# Designing a minibinder for a Fido domain-containing protein

The target is a Fido domain-containing protein from Bacteria candidate phyla.

Target sequence: MIRYLTAESILVIHSEVIDATGGSHGVRDPHLLAAAANKPRATFGGRDLYPDLFIKAAVYLEAVVNYHVFVDGNKRTGIAACARFLFVNGHVLTATNKAVETFVLSVTTDKIEAAVIATWLKSHSRNAKKR

Starting binder: DDDDDDEIKEKAKALMRKIFEIAGSSSFDRAEARKLLDELQDARLKIVDNYDDDDEDIEGFLILIQILVLTPFIPAD

Folding the sequences together gives this model.
């Protein structure tokens, strides 16, 4: 069973990110926070719009960034939420700090699609041993 | 087994302390900080392989480390 993040858990992630790396706390629009939290489980005609786990993870990153959910730290929160979702579902990101910085910046500057993000996530992740 | 797990956890804590010391230093070096962040990631990956998923303290520790290794140097909005 896929474990999804909640709006509350994404808000906590944002607070942790700001506390760790600086910046301003604050949700720009609570409806956009809720929308970002719900998007990975979205259905159309009773079918999962995002059936692949890594696509779902990519959607968290894309939604937090593109919706501008927070007043600050949307990029940092987006990748942290994405990574948290993978972790609670048995996958761990293995990328270096520089690789993460480079890729996250390209997502925001180049408007990279969720499918491309998912491919990157899959190639920079491994299964957690305890699964 | 348990001794190795304790050593890895203590190494991760030492890396975190050193990263915070460097972040506060007037001689901050981004390349040195990245090297320490990548060492911290390696330590995290070893802990992930061996922890009991019922251990909420270790899970919280791993979550904190994940934020620290992923998010520095990503610019503000």

All structures and binding outcomes here are computer predictions, not laboratory measurements.

## F20->Q + L62->I + L70->V

Problem: What do one mutation in binder helix 1 and two in helix 3 accomplish?

Solution: They are predicted to boost binding, and this variant becomes the baseline. V70 keeps the leucine's contact with target V100 but trades L93 for I79, so the shorter branch may suit this hydrophobic patch. I62 still rests on target F87, and position 20 stays off the interface. Binder R44 also gains a hydrogen bond to the target's L93 backbone. No single mutation can claim the credit.

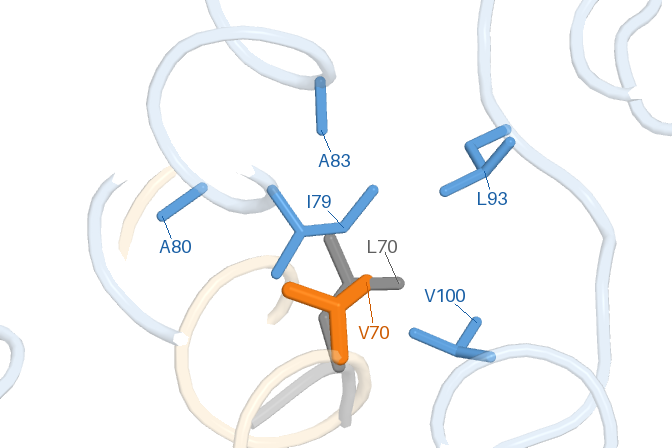
L70->V near target I79, L93 and V100, with the old side chain gray, the new one orange and target residues blue. Only one of the repeated predictions is pictured each time, with dashes for its possible hydrogen bonds; the text counts only contacts that most of the models share.

## D38->A + A76->V

Problem: How do alanine in helix 2 and valine in the tail fare?

Solution: Predicted affinity decreases sharply, and no reliable complex emerges. In the baseline, D38 lies against target T96, while A76 only grazes target D72, K75 and R76. Such modest contacts do not explain so large a loss.

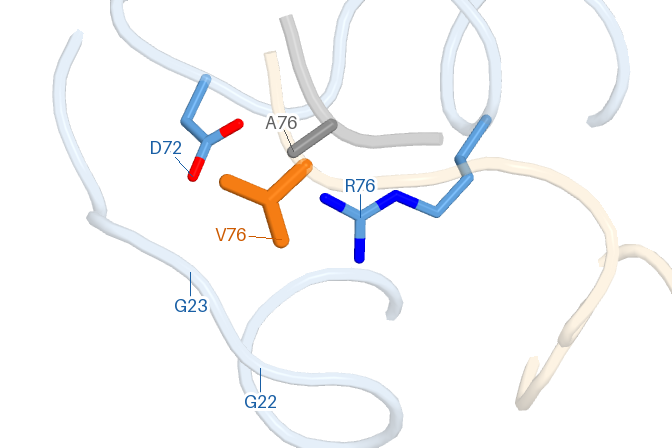
A76->V near target G22, G23, D72 and R76.

## R30->H + V69->H + T71->D

Problem: What follows from two histidines and an aspartate in helices 2 and 3?

Solution: The trio is predicted to diminish binding greatly, leaving no dependable pose. Histidine is poorly suited to replace R30's salt bridge with target E101, and V69, whose backbone bonds to target N97, becomes bulkier. Aspartate may also be costly to bury where T71 nestles against target V17 and R76.

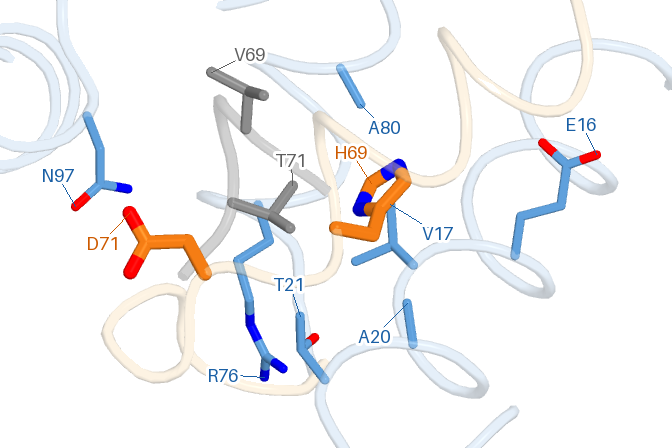
T71->D and V69->H, laid onto the earlier pose, near target V17, R76 and N97.

## D53->E + D77->I

Problem: What happens with a longer loop acid and a hydrophobic final residue?

Solution: Predicted affinity decreases. E53 reaches target K129 more fully, but I77 gives up the aspartate's hydrogen bonds to target D72, G73 and N74 and its salt bridge with K75. Only a backbone bond to K75 takes their place. This polar loop may disfavor a greasy side chain, though the two mutations are not separated.

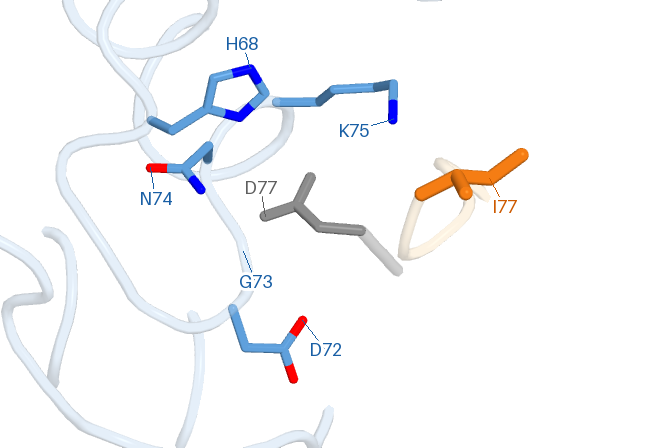
D77->I near target D72, G73, N74 and K75.

## Q41->N + P72->A

Problem: What comes of shortening an amide in helix 2 and removing a tail proline?

Solution: Predicted affinity increases, making this the new baseline. Q41 bonds to the backbone of target L93, T94 and A95, whereas N41 reaches only A95. Alanine preserves position 72's backbone bond to target N97. Some packing disappears elsewhere, so the contacts offer no clear reason for the gain.

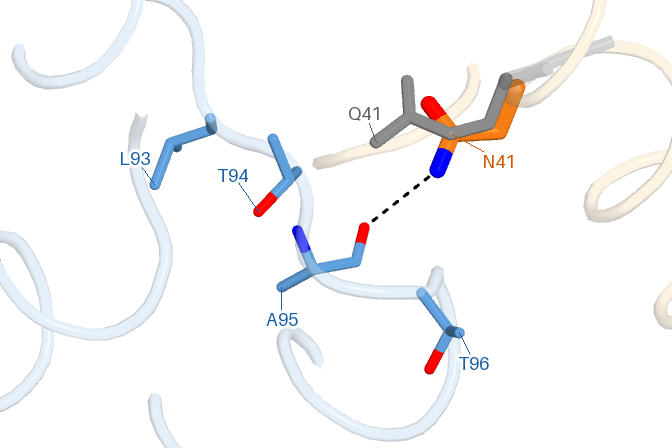
Q41->N beside target L93, T94, A95 and T96.

## N41->I + R44->M + T71->E

Problem: How does the binder respond to two hydrophobic residues in helix 2 and an acid in helix 3?

Solution: Predicted affinity decreases steeply, with no convincing docking. N41 and R44 bond to the target backbone at A95 and L93, a job isoleucine and methionine side chains cannot do. Position 71 again receives a charge beside target V17. Either change in chemistry could be responsible.

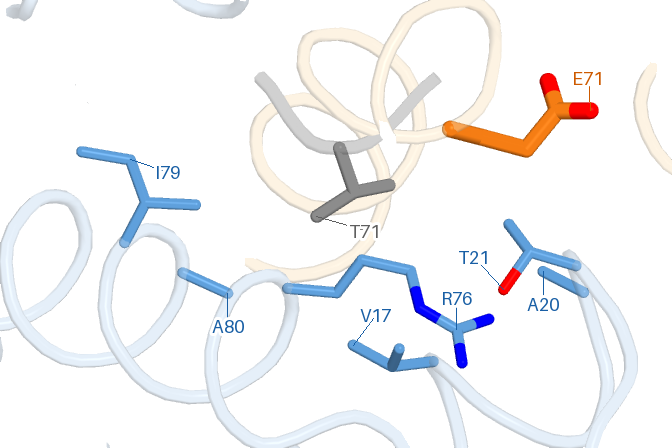
T71->E near target V17, T21, R76 and I79.

## I62->L + A72->F + D77->N

Problem: What is the effect of restoring L62 while altering two tail residues?

Solution: Predicted binding is essentially unchanged, so the baseline stays. L62 still meets target F87, and F72 retains the backbone bond to target N97. N77 keeps only a backbone bond to target D72, suggesting that the aspartate's extensive network is dispensable.

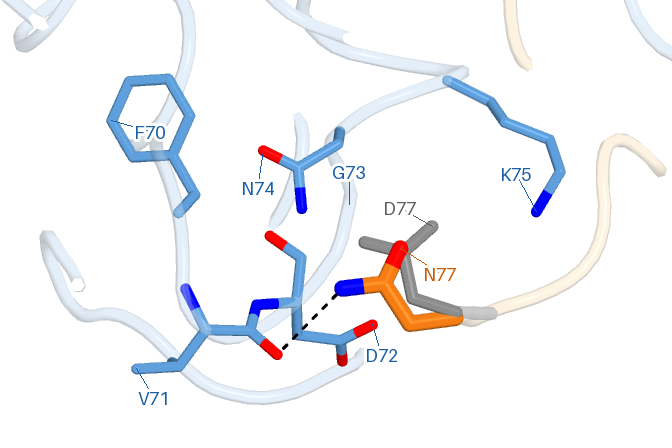
D77->N near target D72, G73, N74 and K75.

## D53->N + I62->E + L68->D

Problem: What do a loop amide and two acids in helix 3 bring?

Solution: They are predicted to diminish binding severely, and the model finds no trustworthy arrangement. D53 only brushes target R131, but E62 replaces a hydrophobic partner of target F87 with a charge. L68 has no lasting target contact, so an acid there might instead disturb the binder's own fold.

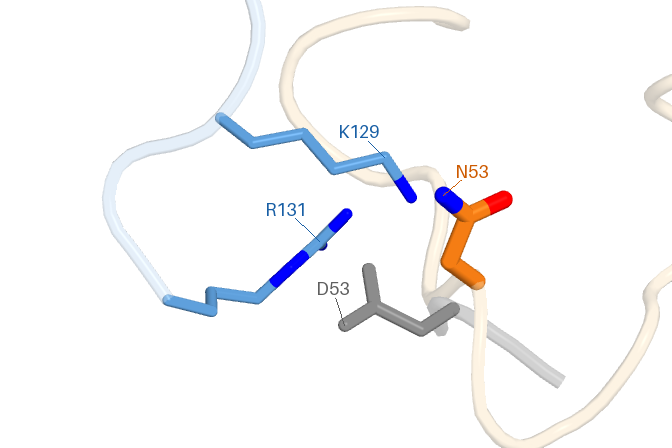
D53->N, laid onto the earlier pose, near target K129 and R131.

## D49->S + A72->S

Problem: How does serine fare in both helix 2 and the tail?

Solution: Predicted affinity holds steady, and the variant is not kept. S49 turns a salt bridge with target R126 into a hydrogen bond, which appears to suffice. S72 maintains the bond to target N97, as expected for a contact made by the backbone.

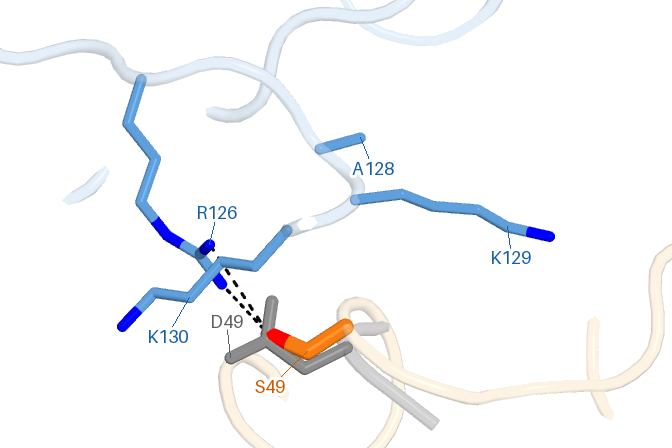
D49->S near target R126, A128 and K129.

## T71->Y + D77->Y

Problem: What results from tyrosines at the ends of helix 3 and the tail?

Solution: A large decrease in affinity is predicted. Y71 leaves target V17 and R76 for T21, while Y77 merely skims target D72. Binder R30 also loses its salt bridge with target E101. The ring may be too large for the threonine's site, though both tyrosines could contribute.

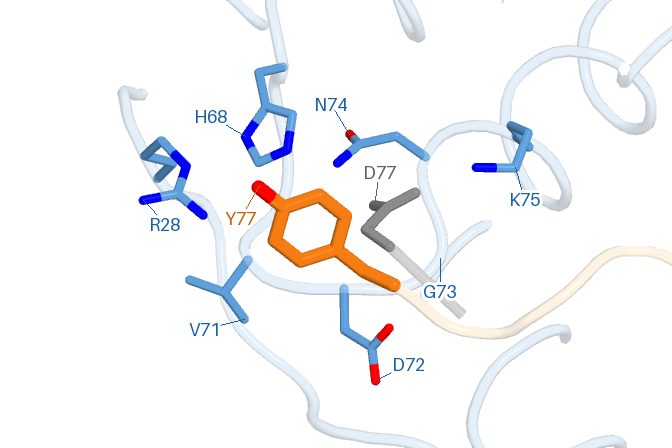
D77->Y near target D72, G73, N74 and K75.

## I63->L + D77->E

Problem: What do conservative swaps in helix 3 and the tail do?

Solution: Predicted binding stays level, and the baseline remains. L63 covers target R84 and F87 just as isoleucine does. E77 hardly reaches target K75, another sign that the aspartate's bonds are optional.

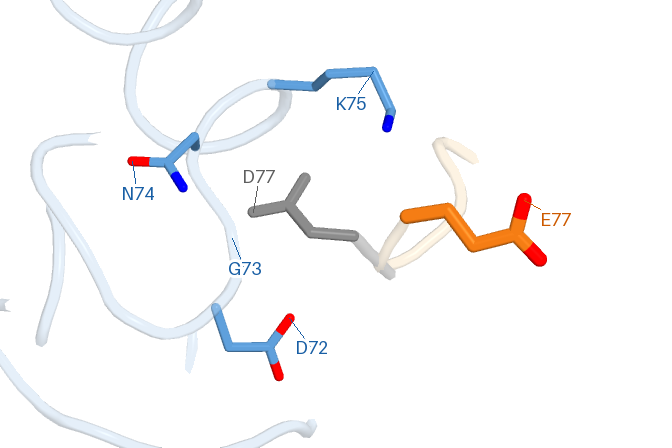
D77->E near target D72, G73, N74 and K75.

## R34->D + D38->S + Q66->M + L68->V

Problem: What happens when a charge reversal in helix 2 accompanies three other mutations?

Solution: Affinity is predicted to stay about the same, and none is retained. D34 exchanges the arginine's bonds to target N97 and E101 for a salt bridge with neighboring K98, which may compensate. M66 loses a hydrogen bond to the target's A83 backbone but packs against A83 and R84. S38 and V68 make little or no contact.

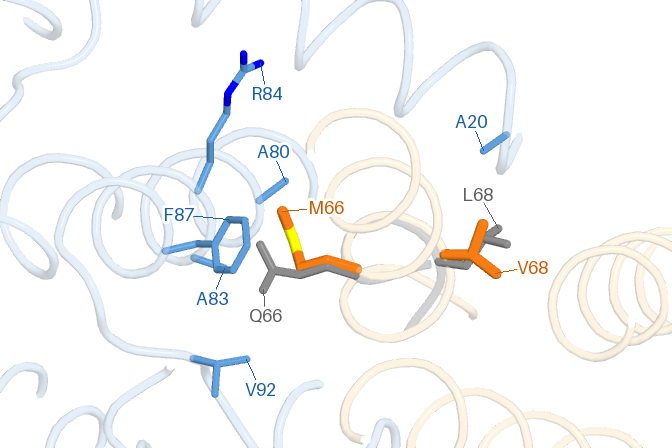
Q66->M and L68->V near target A20, A83 and R84.

## A23->I + R44->K + F73->L + A76->K

Problem: How do these mutations across helix 1, helix 2 and the tail combine?

Solution: They are predicted to boost binding, and all four enter the baseline. I23 reaches target T21, which alanine does not, and K76 settles against target G23. K44 preserves the bond to the target's L93 backbone, while L73, like phenylalanine, only grazes target N97 and E101. The added packing around T21 and G23 plausibly helps, though no mutation is tested alone.

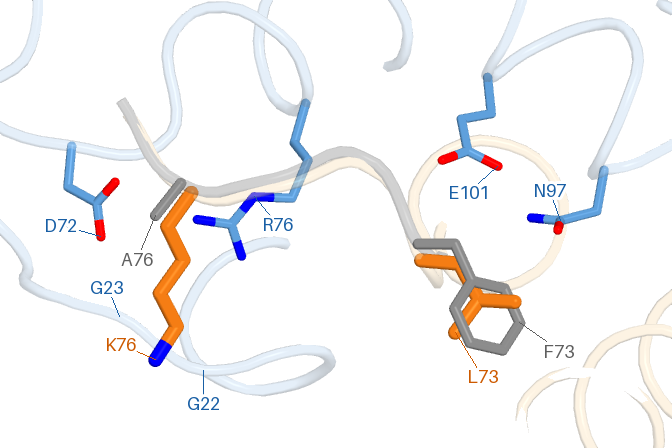
A76->K and F73->L near target G23, N97 and E101.

## N50->M + Y51->E + E59->I + D77->N

Problem: What follows from changing the region where helices 2 and 3 connect, along with the final residue?

Solution: Predicted affinity decreases drastically, and the binder shifts. M50 loses a backbone bond to target R131, E51 loses the tyrosine's light contacts, and N77 disengages. I59 adds target V92 to its F87 contact, but binder I23 and R30 lose their partners. Since N77 is tolerated in another variant, the other three mutations are likelier causes.

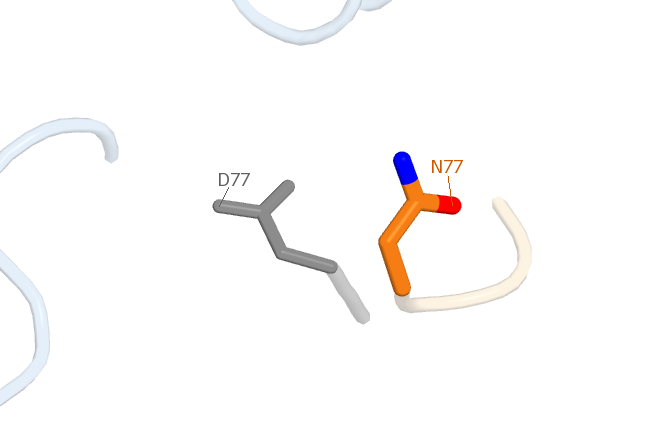
D77->N, with the old binder laid onto the new pose and no target residue close enough to draw.

## E32->K + K46->Q + G60->H

Problem: What do two charge changes in helix 2 and a histidine in helix 3 achieve?

Solution: Predicted binding barely moves, so the baseline stands. None of these positions holds a steady target contact before or after, which probably explains the tolerance.

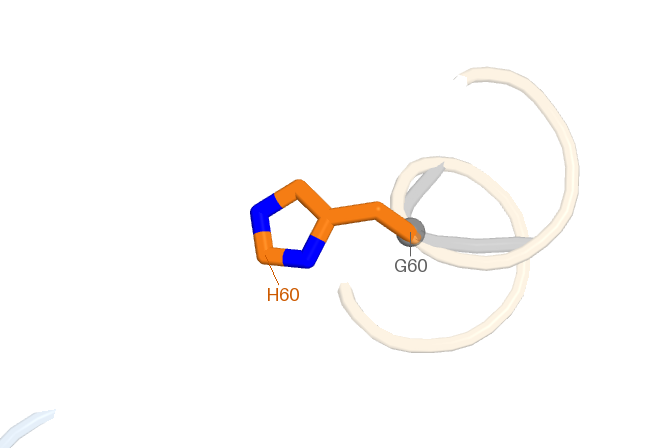
G60->H, with no target residue close enough to draw.

## I8->L + E59->K + D77->N

Problem: How does N77 fare alongside a helix 1 swap and a charge reversal in helix 3?

Solution: The variant matches the baseline in predicted affinity and is not adopted. L8 stays off the interface, and K59 loosens the contact with target F87. N77 forms backbone bonds to target D72 and K75, again without the salt bridge.

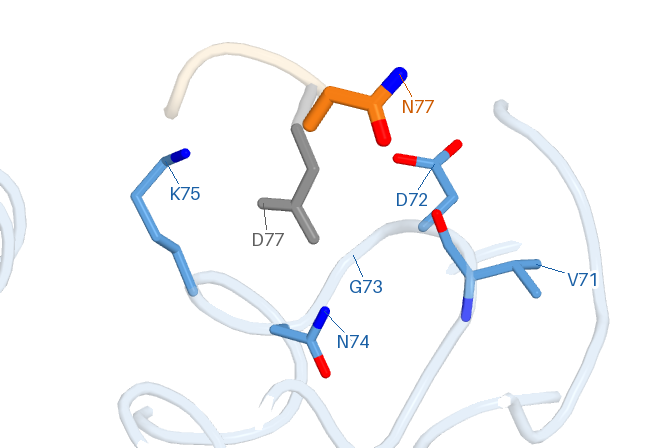
D77->N near target D72, G73, N74 and K75.

## The resulting design

The best design combines F20->Q + A23->I + Q41->N + R44->K + L62->I + L70->V + P72->A + F73->L + A76->K. Its modelled interface is confident, and its predicted affinity is far above the starting binder's.

Final binder: DDDDDDEIKEKAKALMRKIQEIIGSSSFDRAEARKLLDELNDAKLKIVDNYDDDDEDIEGFIILIQILVVTALIPKD

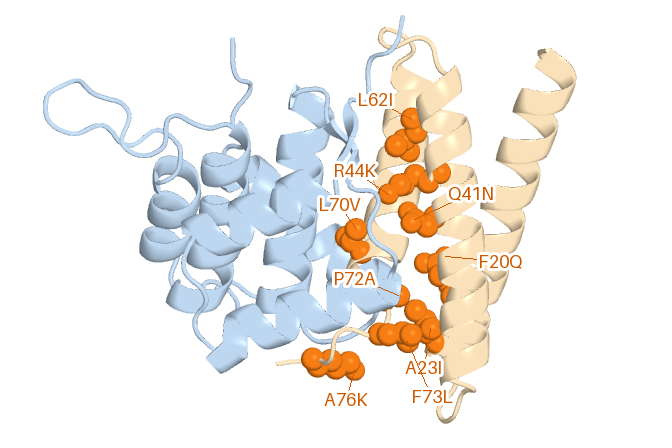
The final complex, with the target pale blue, the binder pale orange and mutated side chains as orange spheres.

## What the target wants

The predictions favor a largely hydrophobic face on binder helix 3: isoleucine or leucine at 62 and 63 against target F87, I67 against V17, V70 against I79, and small, neutral T71 against R76. Binder L45 and V48 cover target V92, while I74 and P75 cover V104 and L105. The best design extends this packing with I23 and K76 at target T21 and G23.

Along the target's L93 to A95 backbone, the predictions favor hydrogen bond donors, asparagine at binder 41 and lysine or arginine at 44. Binder R30 pairs with target E101. Positions 69 and 72 bond to target N97 through their backbones, and 72 accepts varied side chains. The salt bridges at binder 34, 49 and 77 appear replaceable.

Although these mutations are only tested in combination, the predictions favor avoiding acids at binder 62 and 68, charge or bulk at 71, hydrophobic residues at 41 and 44, and isoleucine or tyrosine at 77.